# Designing a nanobody against a Cupriavidus blue copper protein

The target is a blue (type 1) copper domain protein from Cupriavidus.

Target sequence: MVLLGATITMDATAYSPPELAVNIGDTVVWVNNDPFPHTVTSQAGRFDSKSIAPGESWRYKATRKGEYPYICTLHPTMKGMLRVK

Starting nanobody, numbered sequentially along the chain: EVQLVESGGGLVQPGGSLRLSCAASGFTVSKDFMSWVRQAPGKGLEWVSYIDPGNGEMNYADSVKGRFTISRDNSKNTLYLQMNSLRAEDTASYYCARLDHDRPSDIVWGQGTLVTVSS

Predicted complex (target, then binder):
Amino acid sequence: MVLLGATITMDATAYSPPELAVNIGDTVVWVNNDPFPHTVTSQAGRFDSKSIAPGESWRYKATRKGEYPYICTLHPTMKGMLRVK
Amino acid sequence: EVQLVESGGGLVQPGGSLRLSCAASGFTVSKDFMSWVRQAPGKGLEWVSYIDPGNGEMNYADSVKGRFTISRDNSKNTLYLQMNSLRAEDTASYYCARLDHDRPSDIVWGQGTLVTVSS
């Protein structure tokens, strides 16, 4: 399946989809549909969007193969997984 | 029981000011993210402002920056929105919202207060 872009929504304090697999070189966009800020933060993936305000988005280009759990540091029960293959 | 009750809406002329209040019960307003959201007649929800419970950092939609100020009074467990230099496009129902830190899927909304900006 060919994706022109991969989008993850942040809504009701959840990432949707909660797990996403992409290829090296793909761009992933997180869109914040909540009236509160969220982050996309992964120690293993060494990425951190910082605060993504309501209505804003964050783009990440996947450059390293791996499995990267991530969280919202403002709402730590909010968890996701990015798999780069 | 967690409740949010907005007040302070009304009819105001362009260029005028209003202060909205959001009285909270059942939780401590300073411990959770609190937001103001508005809905113009026939339109969808538009986020206005939030206040960060940790550092008190405040953020605003571009459409209201410089005119609106979010604040809270922890002794009264109340969130405020000071609205200055009001415009016709600010006409909306204004809601406060709370994100429960322990139950992040549970956003609590007030019933709203109507602001009408009209000459």

Every structure and every effect on binding described here is a computer prediction, not a measurement.

## CDR3 and the target's Phe36

What happens when the starting design, our first reference, receives L99R and R103E in CDR3? The pair is predicted to diminish binding. The binder's Leu99 rests against the target's Thr13, Phe36 and His75, while its Arg103 has no lasting contact. The mutant cannot be placed reliably, perhaps because a charged arginine suits that largely nonpolar patch poorly.

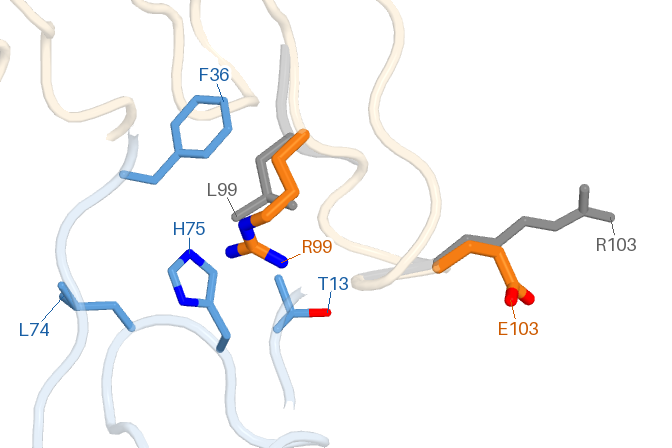
L99R and R103E overlaid on the earlier pose near Thr13, Phe36 and His75, with old side chains gray, new ones orange and target residues blue. Throughout, dashed lines are the polar contacts of just the one model drawn; the discussion ignores those that don't recur across predictions.

What about L99P, with M58T in CDR2? This mutant is more likely to bind, by the model, and becomes the reference. Pro99 keeps leucine's target partners and may stiffen the loop; position 58 stays off the interface. The binder's Val37 and Trp47 gain contacts with the target's Pro35, and its Asp106 forms a backbone hydrogen bond with the target's Ala12. Binder residues Pro104 and Trp109 lose contacts.

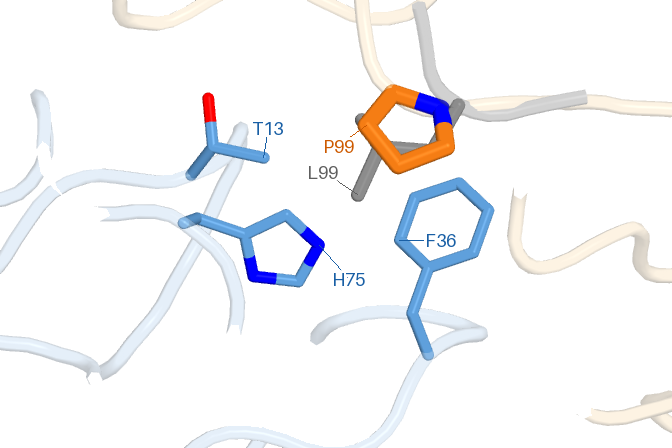
L99P beside the target's Thr13, Phe36 and His75.

## The surface facing the target's Pro35 and Pro37

How do F33S and S35L in CDR1 fare alongside Y50F in CDR2 and P99V? They are predicted to diminish binding sharply, and the pose becomes uncertain. The binder's Phe33 covers the target's Phe36, Pro37 and Leu74, which serine is probably too small to do. Leucine at binder position 35 also lacks the hydroxyl for bonding to the target's Pro35 backbone.

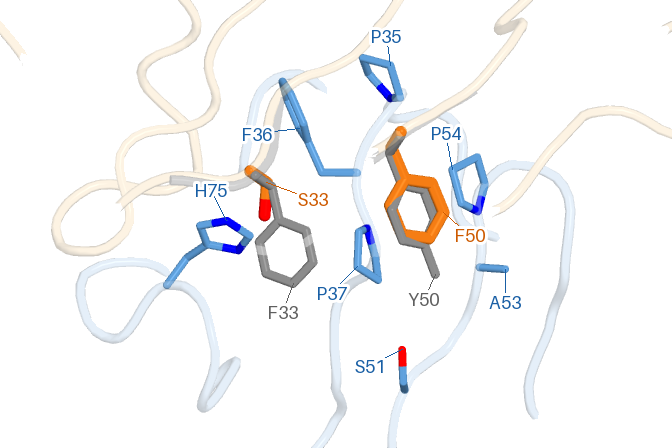
Y50F and F33S overlaid on the earlier pose near the target's Phe36, Pro37 and Pro54.

Suppose the mutations are F33R, S35D, R98H and D106E? The model rates binding far less likely and finds no dependable pose. The first two put charges where the reference meets the target's Pro35, Phe36 and Pro37. Burying charge against such rings is usually costly, although no single mutation can be blamed.

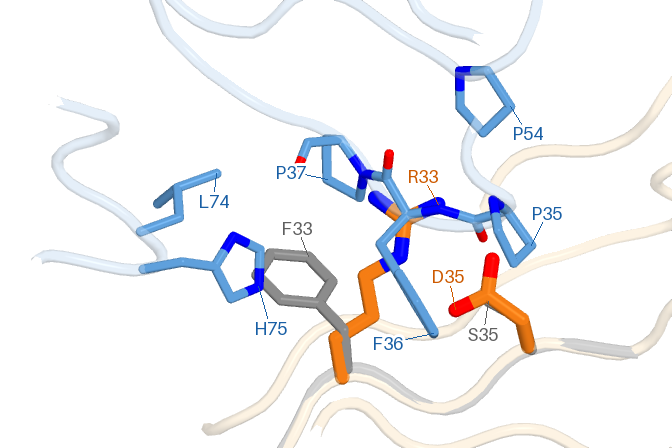
F33R and S35D overlaid on the earlier pose near the target's Pro35, Phe36 and Pro37.

What do A97I and P104L do in CDR3? A steep drop in binding is predicted. The binder's Ala97 only grazes the target's Phe36, and its Pro104 only grazes the target's Thr13. Such light contacts do not explain the result, and the mutant's placement is unclear.

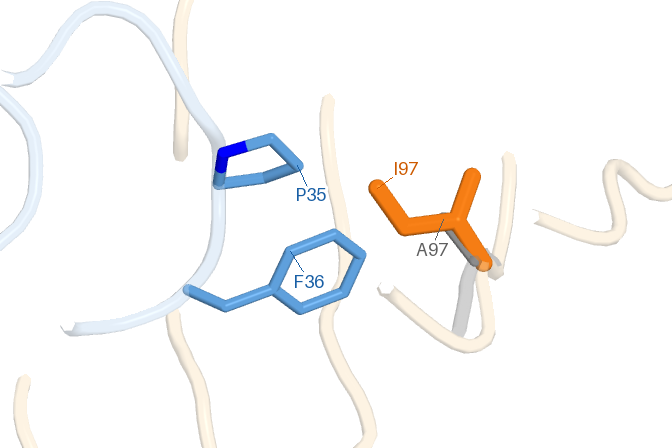
A97I overlaid on the earlier pose near the target's Pro35 and Phe36.

And F33E with Y50F, R98F and I107L? This combination is much less likely to bind, by the model, with no settled pose. Glutamate replaces the binder's aromatic cover for the target's Phe36, Pro37 and Leu74, a plausible mismatch. The binder's Ile107, which lies against the target's Ala12, Pro35 and Phe36, changes shape too.

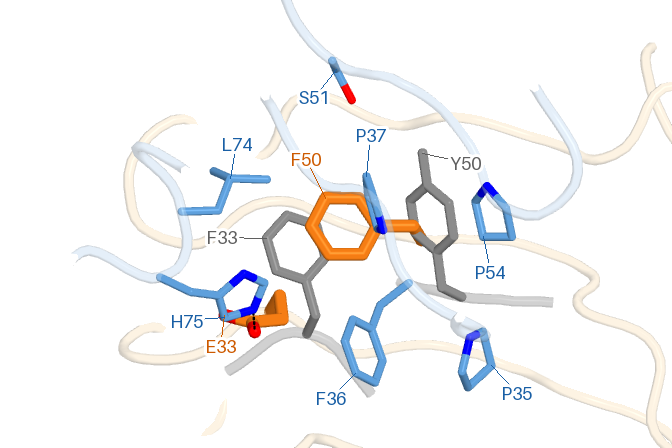
Y50F and F33E near the target's Phe36, Pro37, Pro54 and Leu74.

## CDR3 and the target's Ala12 and Thr13

Where do R98K and S105H lead? They are predicted to boost binding, and both enter the reference. Lys98, like arginine, just brushes the target's Phe36. Ser105 used its backbone to hydrogen-bond to the target's Thr13; His105 bonds to that residue's backbone and also lies against the target's Ala14. Its longer reach may explain the gain, though it is not tested alone.

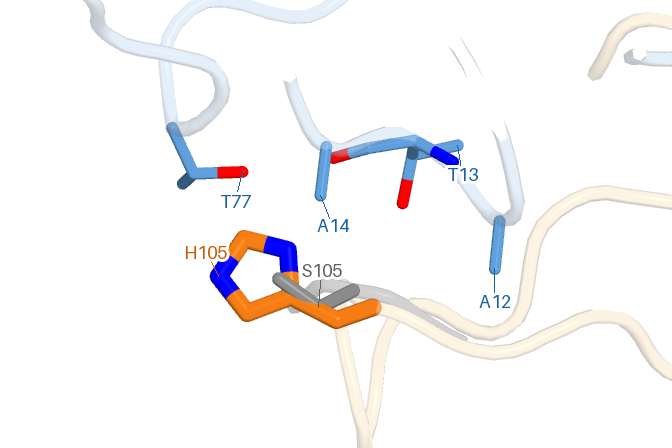
S105H beside the target's Ala12, Thr13 and Ala14.

What follows from S35N, K98R, D106R and I107M? The model expects them to diminish binding greatly and offers no trustworthy pose. In the reference, Ser35 bonds to the target's Pro35 backbone, Asp106 bonds to the target's Ala12, and Ile107 sits between those two target residues. Longer side chains may crowd these spots.

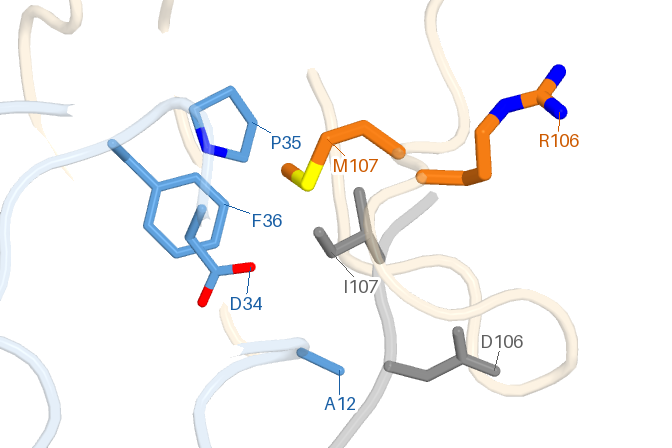
I107M and D106R near the target's Ala12, Pro35 and Phe36.

## The binder's rings at the interface

How does the model judge Y50T with P99A? It makes binding far less likely and leaves the pose in doubt. The binder's Tyr50 spans the target's Pro37 and Pro54, and its Pro99 meets the target's Phe36. Aromatic rings and prolines stack well together, so both mutations probably remove useful packing.

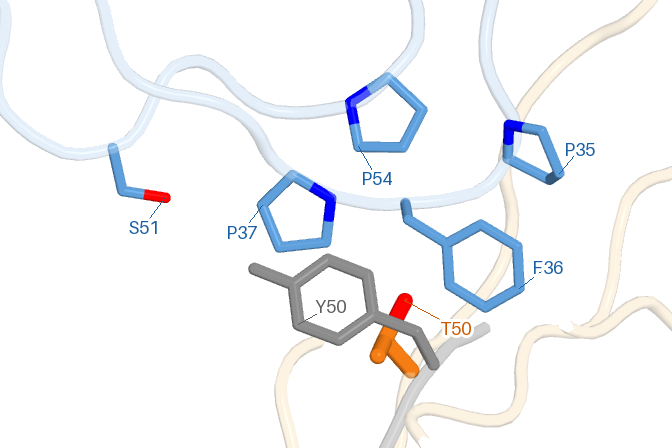
Y50T near the target's Pro37 and Pro54.

What if F33I is paired with H105T? Predicted binding falls heavily, with no clear placement. Isoleucine is hydrophobic but lacks the flat face that the binder's Phe33 offers the target's Phe36, Pro37, Leu74 and His75. Threonine may also be too short to reach the target's Thr13 and Ala14 as histidine does.

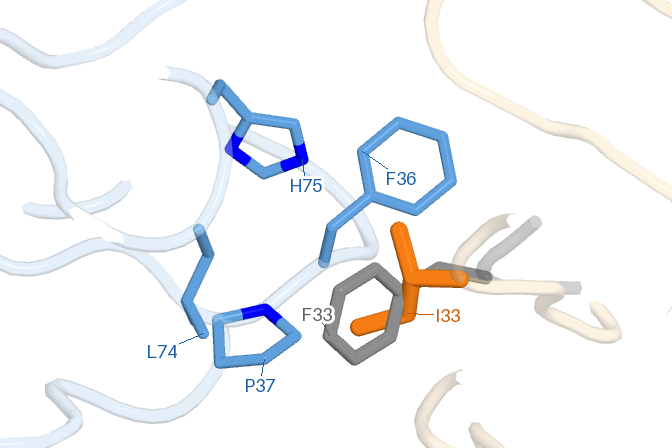
F33I near the target's Phe36, Pro37, Leu74 and His75.

Now take F33Y, Y50V, A97G and D106T: what is the effect? The mutant is much less likely to bind, by the model, and its pose is unresolved. Binder position 33 keeps a ring, but position 50 loses the one lying on the target's Pro37 and Pro54. With so many changes, tyrosine at 33 cannot be judged separately.

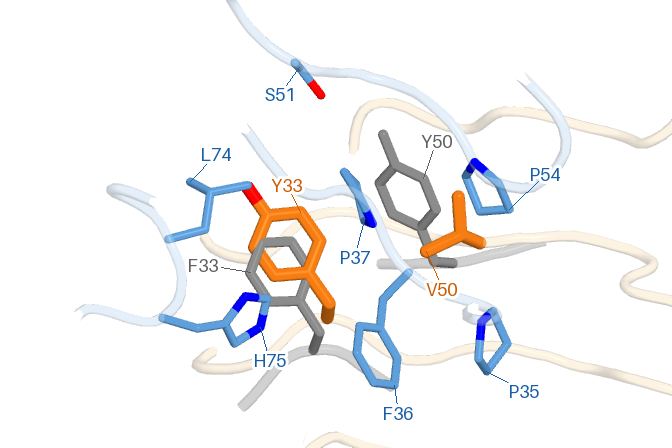
F33Y and Y50V near the target's Phe36, Pro37 and Pro54.

## The length of CDR3 and its neighbors

What comes of K98R and D106L? They are predicted to diminish binding markedly, leaving no reliable pose. Arg98 was present in earlier references, so suspicion falls on Leu106. Yet the binder's Asp106 holds the target's Ala12 only through backbone atoms, so contacts give no direct explanation; its side chain might support the loop's shape.

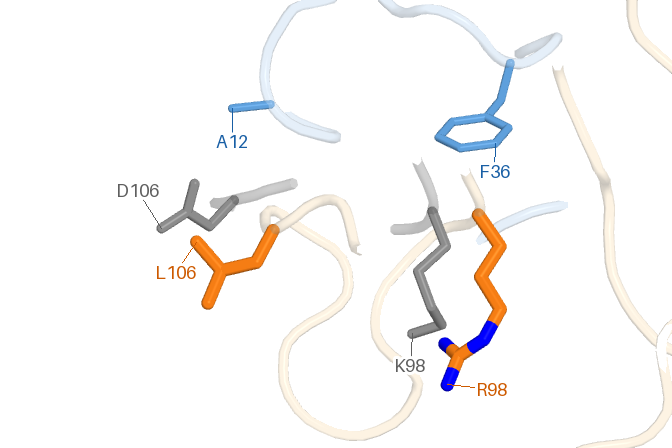
D106L and K98R near the target's Ala12 and Phe36.

How do K31D in CDR1, D52S in CDR2, and H101L and I107T in CDR3 work together? They are predicted to boost binding strongly, and the mutant becomes the reference. Binder positions 31 and 52 remain without stable contacts. Leu101 packs against the target's Thr13, where histidine had no steady hold, while the smaller Thr107 retains only the target's Phe36.

The binder's His105 trades the target's Ala14 for packing against Thr13 and a hydrogen bond to Thr77, and the binder's Ser35 regains the target's Phe36. CDR3 seems to seat better, but the credit belongs to the whole set.

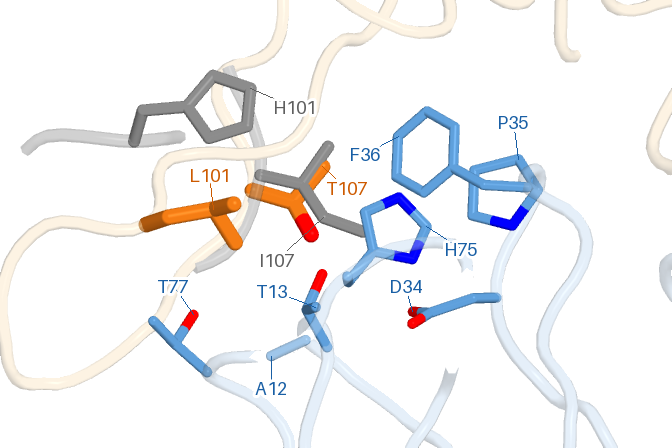
I107T and H101L near the target's Thr13, Pro35 and Phe36.

## The target's Thr13 and Pro54 edges

What is the effect of Y50N with L101A? Binding becomes far less likely, by the model, and the pose is uncertain. Asparagine probably cannot bridge the target's Pro37 and Pro54 as tyrosine does, and alanine offers the target's Thr13 less surface than leucine.

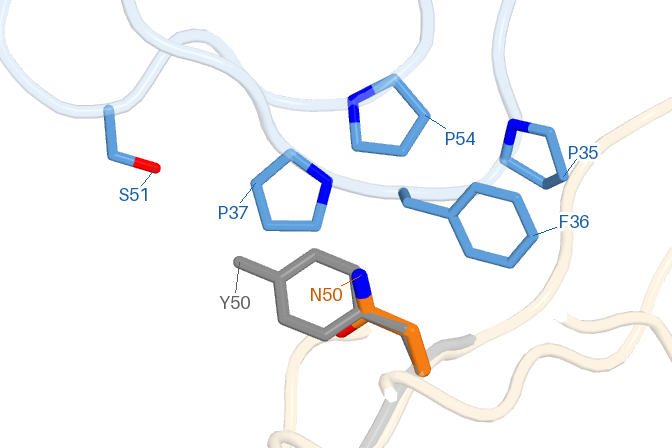
Y50N overlaid on the earlier pose near the target's Pro37 and Pro54.

How about Y50F with A97R? A large loss of binding is predicted, without a dependable pose. Phenylalanine keeps a ring for the target's Pro37 and Pro54 but drops the hydroxyl. Arginine brings bulk and charge to where the binder's Ala97 skims the target's Pro35 and Phe36. Either could be responsible.

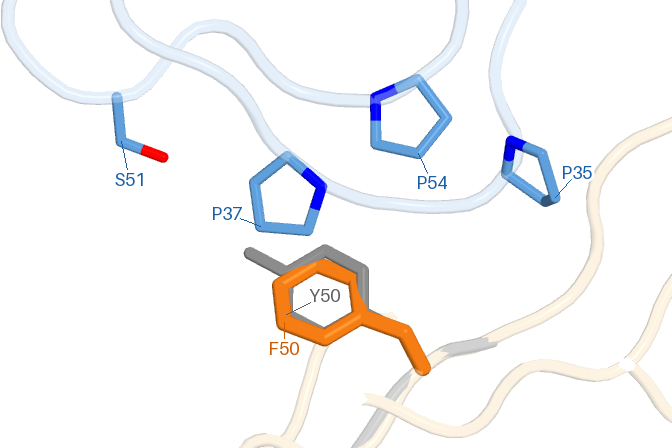
Y50F overlaid on the earlier pose near the target's Pro35, Pro37 and Pro54.

What do L101P and H105K bring? The model expects binding to diminish severely and cannot settle on a placement. The binder's His105 hydrogen-bonds to the target's Thr13 backbone and Thr77 and rests on its Met78, an arrangement flexible lysine may not reproduce. Proline at 101 could also bend the loop away from the target's Thr13.

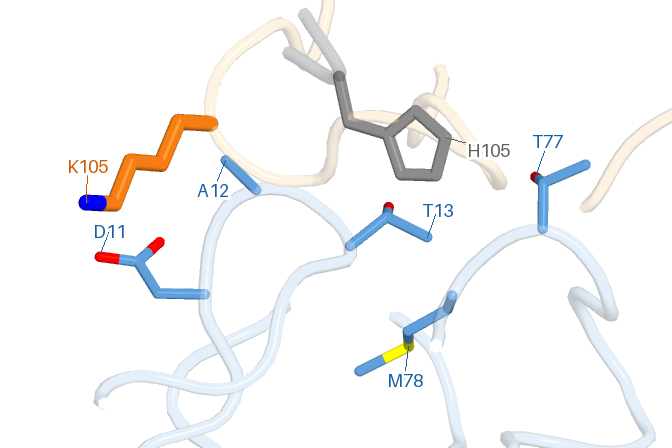
H105K overlaid on the earlier pose near the target's Thr13, Thr77 and Met78.

How does Y50F behave with L101V? This mutant is far less likely to bind, by the model, and its pose is doubtful. Valine may fall short of the target's Thr13. The tyrosine hydroxyl could matter too, although the binder's Tyr50 shows only packing against the target's Pro37 and Pro54, with no hydrogen bond.

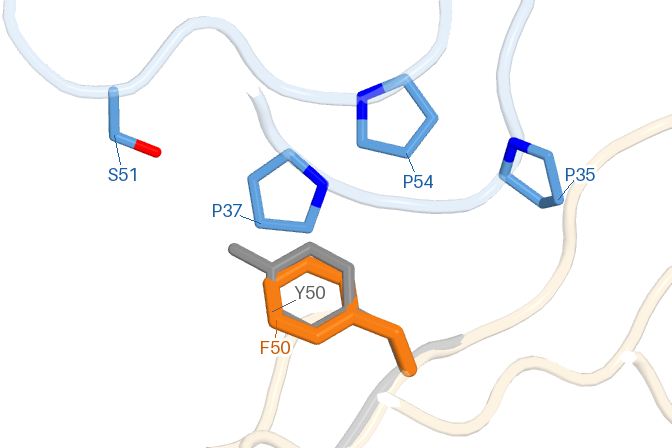
Y50F overlaid on the earlier pose near the target's Pro37, Ser51 and Pro54.

## What this target asks of a binder

The best design carries K31D, D52S, M58T, R98K, L99P, H101L, S105H and I107T. It is predicted to be far more likely to bind than the start, and its interface is modelled with confidence.

Final sequence: EVQLVESGGGLVQPGGSLRLSCAASGFTVSDDFMSWVRQAPGKGLEWVSYISPGNGETNYADSVKGRFTISRDNSKNTLYLQMNSLRAEDTASYYCAKPDLDRPHDTVWGQGTLVTVSS

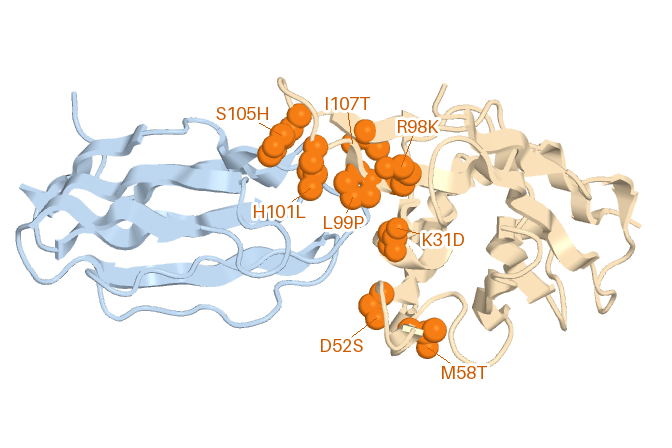
The final complex, with the target pale blue, the binder pale orange and side chains that differ from the start as orange spheres.

The predictions favor close, uncharged cover for the target's Pro35, Phe36 and Pro37. On the binder, that means aromatic Phe33 and Tyr50, compact Pro99 and Thr107 against the target's Phe36, and framework Val37 and Trp47 against its Pro35. The binder's small, polar Ser35 joins Trp47 in hydrogen-bonding to that proline's backbone.

At the target's Thr13, they favor a nonpolar leucine at binder position 101 and a histidine at 105, whose ring can both pack and hydrogen-bond while reaching the target's Thr77 and Met78.

They disfavor charge at binder positions 33, 35 and 99, bulk at 35 and 97, smaller side chains at 33, 50 and 101, and replacing Asp106. Because every mutation is tested alongside others, these preferences remain inferences.